# Side-chain replacements in a nanobody against a HicB-family protein

The target is a predicted nuclease of the RNase H fold, HicB family, from Synergistales, or possibly one domain of it: MSRSDRYRYPAILGYDVPTGRYYVLWPDLPGCTTTADTEDQALGNAQEAMSLHLWGMEDDGDPIPPPTPIQHLNLSEYEEDGNKFVVILVEIWMPSFRERMATKQRKEQVNASA

The starting binder is a nanobody (VHH): QVQLVESGGGLVQAGDSLRVSCAGSGFTFRKYAVGWFRQAPGKEREFVASINPLDNTEYADSVRGRFTISRDNAESMMYLQMNSLKPEDTAVYYCAARKLTYQLLLSPEEYAYWGQGTQVTVSS

Predicted complex (target, then binder):
């Protein structure tokens, strides 16, 4: 599949009692996770974490799995954890993130040459 | 072939500063989250600090305010500046890396690559 300018994936936003932290994970994006001390931080971190993960998959040429529609999402393994959670939809705009990463890389090259 | 090599350890006195370094090779360094762990004799390896590909950082409470993690992606280097060292900071310091994670608080088993370690000894 060609890369997309916009990605939208379901994510699990939960609260982990042992650590006292919120977590976000994506059933369709294995290895993409983040945590935070508050729900608001978790939502912001989710934007950043999903952007970084998909940017890396694009850059590596990895096939990007399609998002699972909410009505087909299997939640049973998350219900067995006993943690409270909700499903959220995380949407990102990739051109801004790609430019941010390109700018960061250009600045790193200039500083190394100085 | 992925390699991580620590350097810069040594013997210092309490209150001194020391900077340890981690050189990465065999991978695209800027795409990795990297972190520092330490292990004192008879203890489990413990988290010290981490930095993700977006330059967000996190620290263990025992070092917050005294240690600073940083990275130089152009040179494929990560650093740990250790100030106000205490005898309790005595340990072997390890660097570790995992591809493309935003998460800062990873357990040791979640890191894919490890260095051999560098000894830091803080005498009282």
């Amino acid at each position: 599949m060609s890369r997309s300018d916009r990605y939208r994936y379901p994510a699990i936003l939960g609260y982990d009692v042992p650590t006292g932290r919120y977590y976000v994970l994506w059933p369709d994006l294995p290895g993409c996770t983040t945590t935070a001390d508050t729900e608001d931080q978790a939502l912001g971190n989710a934007q950043e974490a999903m952007s970084l993960h998909l940017w890396g998959m694009e850059d590596d040429g990895d096939p990007i799995p399609p998002p699972t529609p909410i009505q087909h999402l299997n939640l049973s393994e998350y219900e067995e954890d006993g943690n409270k959670f909700v499903v959220i939809l995380v949407e990102i705009w990739m051109p801004s993130f790609r430019e941010r990463m390109a700018t960061k890389q250009r600045k790193e090259q200039v500083n190394a040459s100085a | 072939q992925v390699q991580l090599v620590e350097s810069g350890g040594g013997l210092v006195q309490a209150g001194d500063s020391l900077r340890v370094s981690c050189a990465g090779s065999g991978f695209t360094f800027r795409k990795y989250a990297v972190g520092w762990f330490r292990q004192a004799p008879g203890k489990e390896r413990e988290f010290v600090a981490s930095i993700n590909p977006l330059d967000n950082t996190e620290y263990a409470d025992s070092v917050r305010g005294r240690f600073t993690i940083s990275r130089d992606n152009a040179e494929s280097m990560m650093y740990l500046q250790m100030n106000s060292l205490k005898p309790e900071d005595t340990a072997v310091y390890y660097c570790a890396a995992r591809k493309l994670t935003y998460q800062l608080l990873l357990s040791p088993e979640e890191y894919a690559y490890w260095g051999q370690g560098t000894q830091v000894t803080v005498s009282s």

The target site combines a strand bearing Thr34 and Thr35, a helical stretch from Asn45 to Asp60, and a second helical region that includes Phe97, Met101, Lys104 and Glu108. Both chains are numbered sequentially, without an antibody numbering scheme.

All structures and outcomes here are computational predictions, untested by experiment. Each mutant carries replacements in the binder and is compared with the parent sequence, the best design up to that point. The parent changes only where stated.

## 1. Leu100Phe

Leu100, in CDR3, rests against the target's Trp55 and Gly56. With phenylalanine here, the modelled interaction gets weaker. The ring reaches target Gly56 and Asp60 but leaves Trp55, and binder Arg30 loses its hydrogen bond to target Gln105. In this parent, the ring seems to sit less well than leucine.

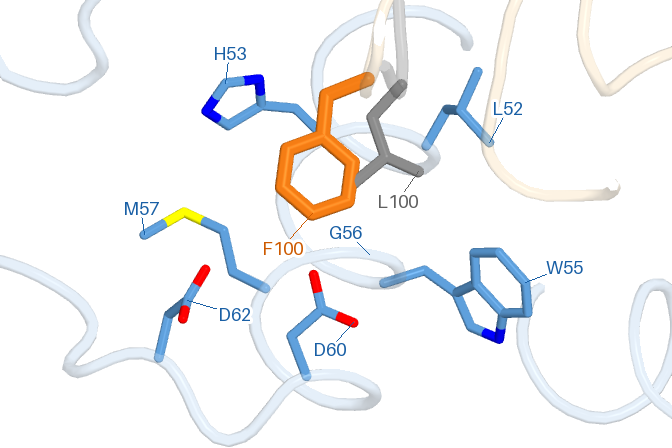
Leu100Phe near Trp55, Gly56 and Asp60, with the old side chain gray, the new one orange and target residues blue. The close-ups each come from a single predicted structure, whose polar contacts are dashed; some don't hold up in repeat predictions, and the text doesn't count them.

## 2. Tyr111Asp

Tyr111, in CDR3, has no steady contact with the target. Aspartate makes the modelled interaction much stronger, and this mutant becomes the parent sequence. Asp111 makes no steady contact either, so the effect is probably indirect, perhaps through loop conformation. Binder Asn56 and Tyr102 gain hydrogen bonds to target Glu48 and binder Leu106 meets target Thr34, although a salt bridge and a hydrogen bond are lost elsewhere.

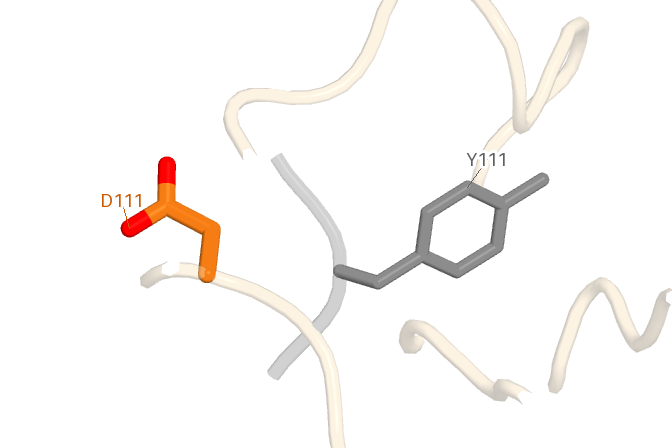
Tyr111Asp, with the old binder laid onto the new pose and no target residue close enough to draw.

## 3. Leu54Ile and Tyr102Val

Leu54, in CDR2, lies against target Glu48, Phe97 and Met101, while Tyr102, in CDR3, covers target Asn45, Glu48 and Ala49 and hydrogen-bonds to the first two. The modelled interaction gets far weaker, and the binder cannot be placed reliably. Valine lacks tyrosine's reach and hydroxyl, and isoleucine branches differently from leucine; either change could be responsible.

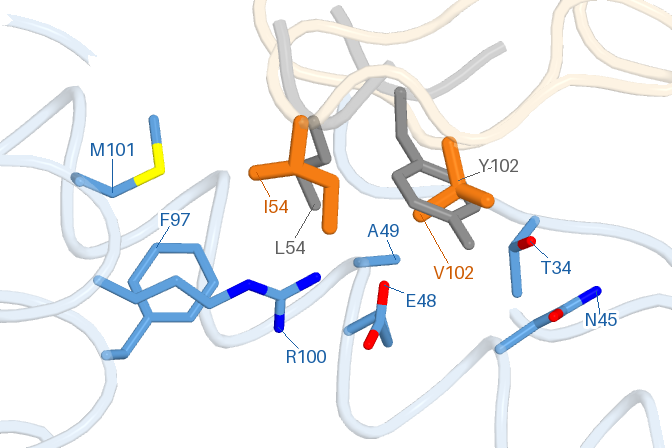
Tyr102Val and Leu54Ile near target Asn45, Glu48, Ala49, Phe97 and Met101.

## 4. Arg30Tyr and Pro53Phe

Arg30, in CDR1, hydrogen-bonds to target Gln105, and Pro53, in CDR2, sits against target Leu52. Together the replacements greatly weaken the modelled interaction, leaving no dependable pose. A large ring may not fit in proline's place, but the two effects cannot be separated.

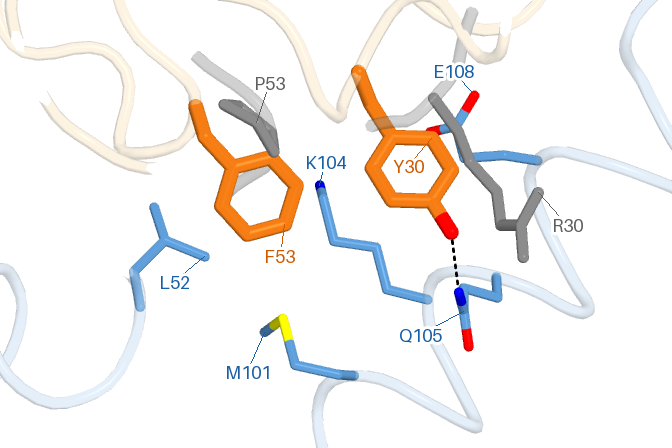
Pro53Phe and Arg30Tyr near target Leu52, Gln105 and Glu108.

## 5. Asn56Arg and Ser107Ile

Asn56, in CDR2, hydrogen-bonds to target Glu48, whereas Ser107, in CDR3, has no regular partner. The modelled interaction gets stronger, and both replacements enter the parent sequence. Arg56 only grazes target Asn45, Ile107 stays off the interface, and binder Tyr102 gains contact with target Thr34. A positive charge near Glu48 may help, but neither replacement can be credited alone.

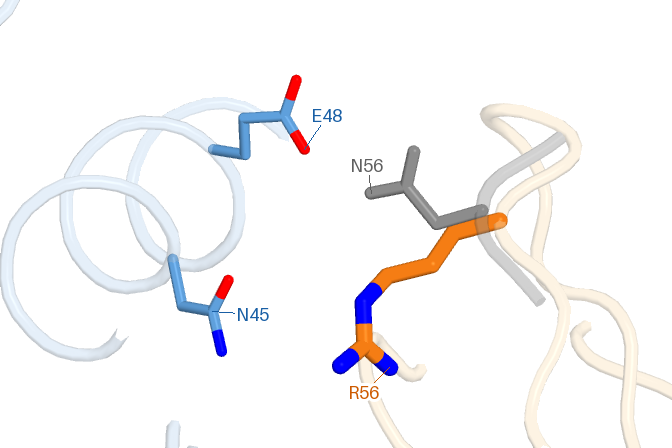
Asn56Arg beside target Asn45 and Glu48.

## 6. Arg56Val

Arg56 makes only a glancing contact with target Asn45. Valine in its place gives a weaker modelled interaction. It just brushes target Glu48, and binder Tyr102 loses its contact with target Thr34. This polar edge plausibly suits a long, charged side chain better than a short, nonpolar one.

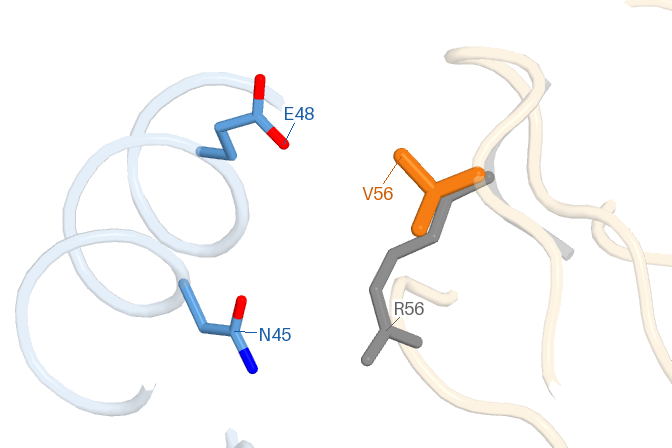
Arg56Val beside target Asn45 and Glu48.

## 7. Lys31Tyr

Lys31, in CDR1, lies along target Trp55 and forms a salt bridge with Asp59. The modelled interaction is much weaker with tyrosine. The ring still meets Trp55 but cannot replace the salt bridge, which suggests that the charge matters.

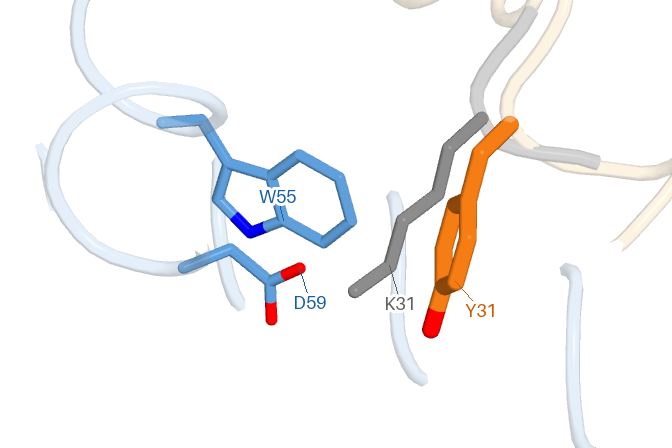
Lys31Tyr beside target Trp55 and Asp59.

## 8. Tyr102Arg

Tyr102 now touches target Thr34, Asn45, Glu48 and Ala49, with hydrogen bonds to Asn45 and Glu48. Arginine weakens the modelled interaction sharply. It settles against target Gly31 instead, and binder Gln103 loses its hold on target Thr34 and Thr35. Despite the nearby glutamate, a flexible cation is apparently no substitute for a ring that both packs and hydrogen-bonds.

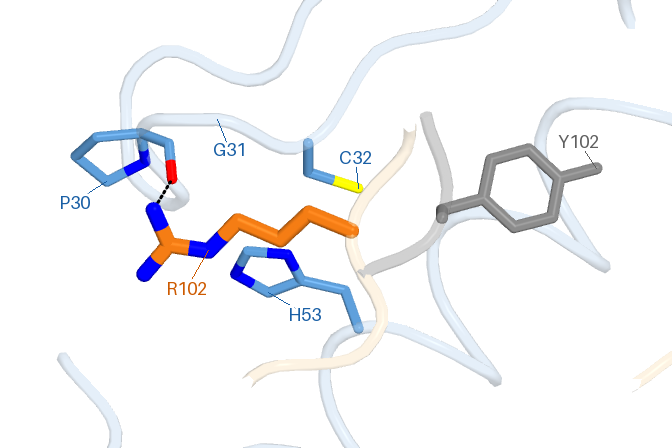
Tyr102Arg near target Pro30, Gly31, Cys32 and His53, with the old binder laid onto the new pose.

## 9. Pro53Tyr and Lys99Tyr

Pro53 contacts target Leu52, and Lys99, in CDR3, forms a salt bridge with target Asp60. With two tyrosines, the modelled interaction gets far weaker and no trustworthy pose emerges. Crowding at position 53 and the missing charge at 99 are both plausible causes.

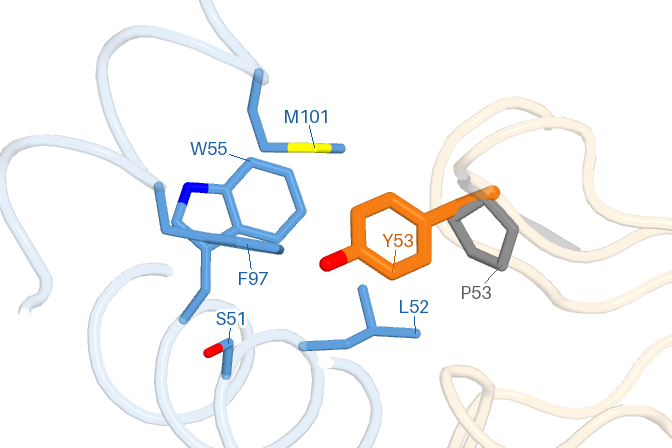
Pro53Tyr near target Leu52, Trp55 and Phe97, with the mutant laid onto the parent's pose.

## 10. Arg30Ser

Arg30 lies against target Gln105 and hydrogen-bonds to it. Serine leaves the modelled interaction essentially unchanged. It only skims target Glu108, so the bond to Gln105 appears dispensable.

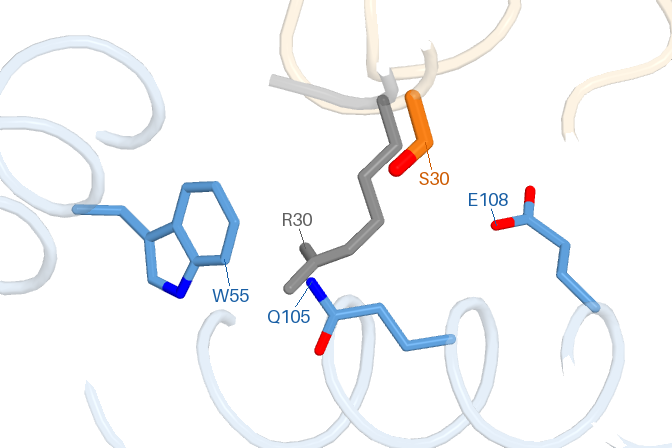
Arg30Ser near target Trp55, Gln105 and Glu108.

## 11. Thr101Leu and Tyr102Ile

Thr101, in CDR3, lightly touches target Leu52, while Tyr102 bridges target Thr34 and the helix at Asn45, Glu48 and Ala49. This mutant's modelled interaction is much weaker. Leu101 makes faint contacts with target Gly31, Thr33 and Leu52, and Ile102 retains only Glu48 and Ala49, without hydrogen bonds. Those lost bonds may contribute, as may the added bulk at 101.

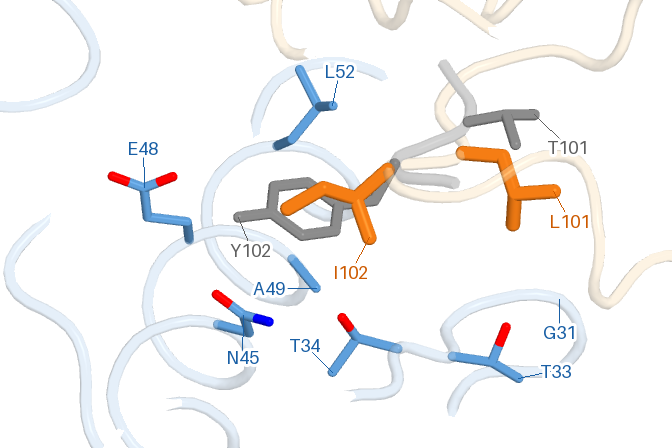
Tyr102Ile and Thr101Leu near target Thr33, Asn45, Glu48, Ala49 and Leu52.

## 12. Arg30Ser and Arg98Ala

Arg30 bonds to target Gln105, and Arg98, in CDR3, just reaches target Gly31. The modelled interaction stays about the same. Ser30 hydrogen-bonds to target Glu108, Ala98 has no steady contact, and binder Arg56 and Glu58 form salt bridges with target Glu48 and Arg21, respectively. Neither replaced arginine seems essential, although the new bonds may offset a loss.

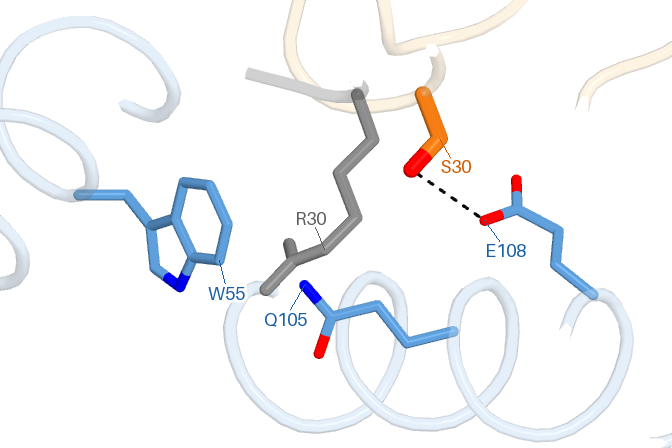
Arg30Ser near target Trp55, Gln105 and Glu108.

## 13. Thr101Tyr

Thr101 has only its marginal contact with target Leu52. Tyrosine here makes the modelled interaction far weaker. The ring merely grazes target Gly31, Thr33 and Leu52, and binder Tyr102 loses target Thr34. The contacts do not explain so large a drop; bulk may strain the loop.

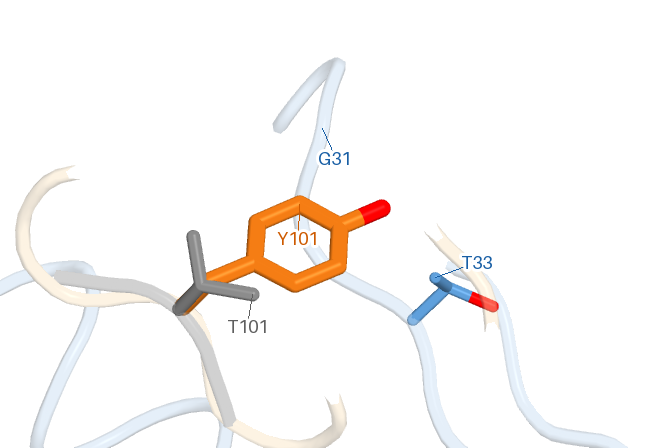
Thr101Tyr near target Gly31 and Thr33.

## 14. Leu100Gln

Leu100 rests on target Trp55 and Gly56. With glutamine, the modelled interaction holds roughly steady. Gln100 keeps both contacts and adds target Leu52, suggesting that covering this surface matters more than being strictly hydrophobic.

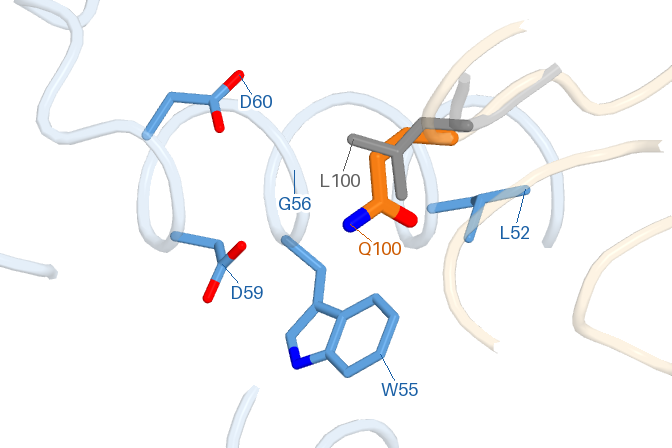
Leu100Gln near target Leu52, Trp55 and Gly56.

## 15. Leu54Gly and Leu100Gln

Leu54 fits against target Glu48, Phe97 and Met101, and Leu100 against target Trp55 and Gly56. The modelled interaction gets much weaker, and the binder's position becomes uncertain. Since Leu100Gln alone is tolerated, the likely cause is Leu54Gly, which removes a hydrophobic side chain linking the two helical regions.

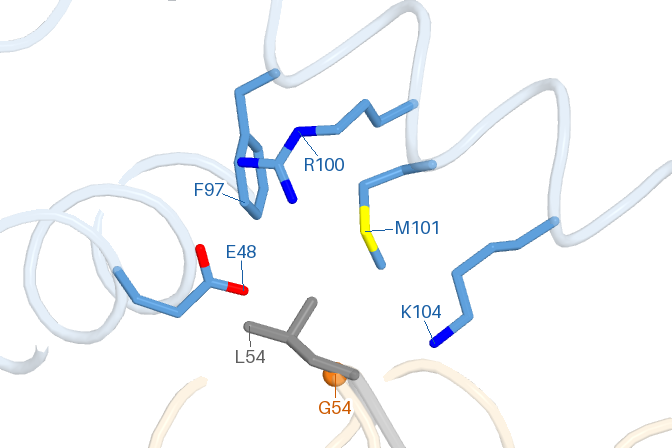
Leu54Gly near target Glu48, Phe97, Arg100 and Met101.

## 16. Lys99Pro and Gln103Ser

Lys99 pairs with target Asp60, and Gln103, in CDR3, hydrogen-bonds to target Thr34 and the backbone of Thr35. A far weaker modelled interaction results. Pro99 has no steady partner, and Ser103 only brushes target Thr33. The lost salt bridge, the shorter reach at 103 and proline's backbone constraint could each contribute.

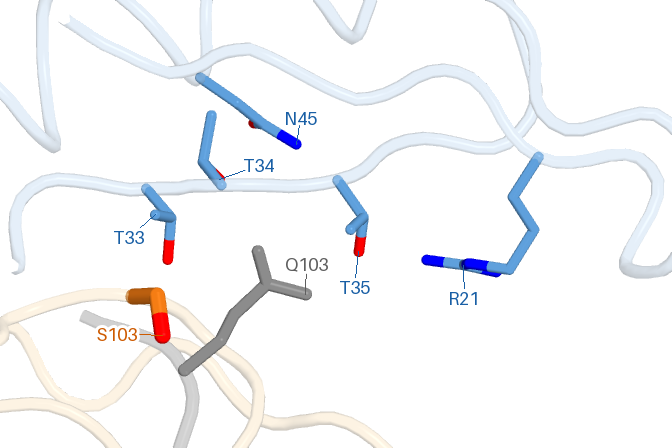
Gln103Ser near target Thr33, Thr34 and Thr35.

## 17. Lys99Gly

Here Lys99, the partner of target Asp60, is replaced alone. The modelled interaction gets much weaker. Gly99 makes no lasting contact, the pose shifts, and binder Tyr102 leaves target Thr34. The salt bridge probably helps to position CDR3, though glycine may also loosen the loop.

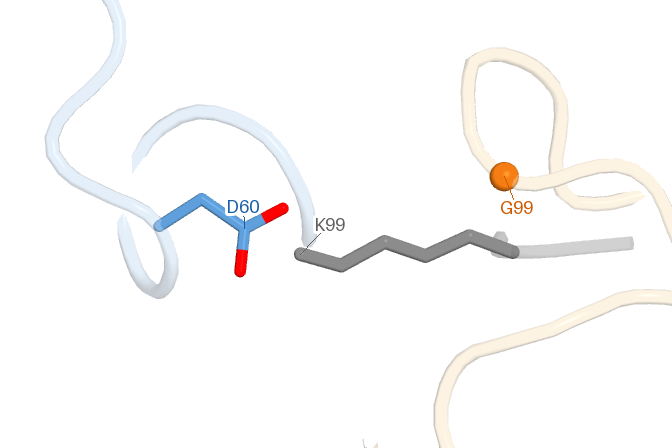
Lys99Gly near target Asp60.

## 18. Leu100Phe

Leu100 still lies on target Trp55 and Gly56, in a parent that now carries Asn56Arg, Ser107Ile and Tyr111Asp. The modelled interaction gets stronger, and the mutant becomes the parent sequence. Unlike in the first mutant, the ring keeps Trp55 as well as Gly56, and it adds target Asp59. Binder Leu54 gains target Arg100, while binder Lys31 gives up Trp55. The intervening replacements presumably let the ring sit more favorably.

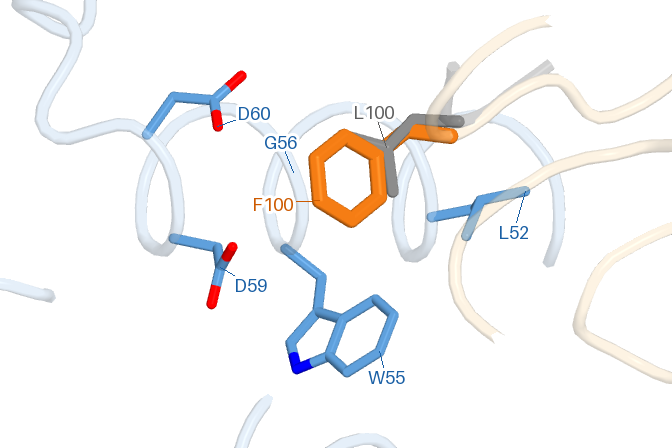
Leu100Phe near target Trp55, Gly56 and Asp59.

## 19. Arg30Ser

Arg30 retains its hydrogen bond to target Gln105 in the new parent. Serine again makes no appreciable difference to the modelled interaction. It touches target Glu108 only lightly, and binder Asp55 loses its packing against target Lys104, apparently at little cost.

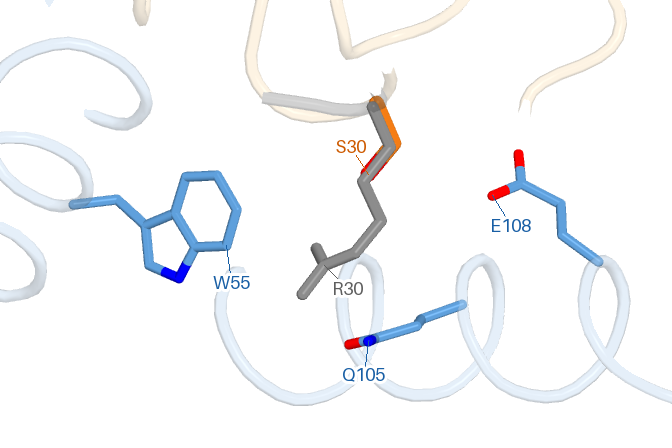
Arg30Ser near target Trp55, Gln105 and Glu108.

## The resulting design

The best design is mutant 18, which carries Asn56Arg, Leu100Phe, Ser107Ile and Tyr111Asp. Its interface is predicted with confidence, and its modelled interaction is far stronger than that of the starting nanobody.

Its sequence is: QVQLVESGGGLVQAGDSLRVSCAGSGFTFRKYAVGWFRQAPGKEREFVASINPLDRTEYADSVRGRFTISRDNAESMMYLQMNSLKPEDTAVYYCAARKFTYQLLLIPEEDAYWGQGTQVTVSS

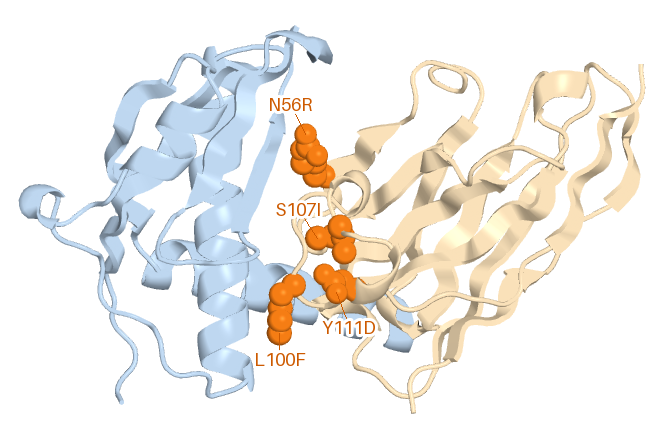
The final complex, with the target pale blue, the binder pale orange and side chains that differ from the start as orange spheres.

## What the target wants from a binder

The predictions favor lysines at binder positions 31 and 99, facing the target's acidic Asp59 and Asp60. They also favor leucine at 54 against target Phe97 and Met101, and tyrosine at 102, packing and hydrogen-bonding at target Asn45 and Glu48. Position 100 should cover target Trp55 and Gly56: leucine and glutamine both serve, and phenylalanine does better only in the later background. Pro53 on target Leu52 and Gln103 on the Thr34–Thr35 strand seem worth keeping, although neither is replaced alone.

Away from the main contacts, the predictions prefer aspartate to tyrosine at binder position 111 and arginine to valine at 56, while position 30 tolerates serine. They argue against removing either lysine's charge, stripping the side chain from 54, adding bulk at 101, or exchanging Tyr102 for arginine or, less certainly, an aliphatic residue.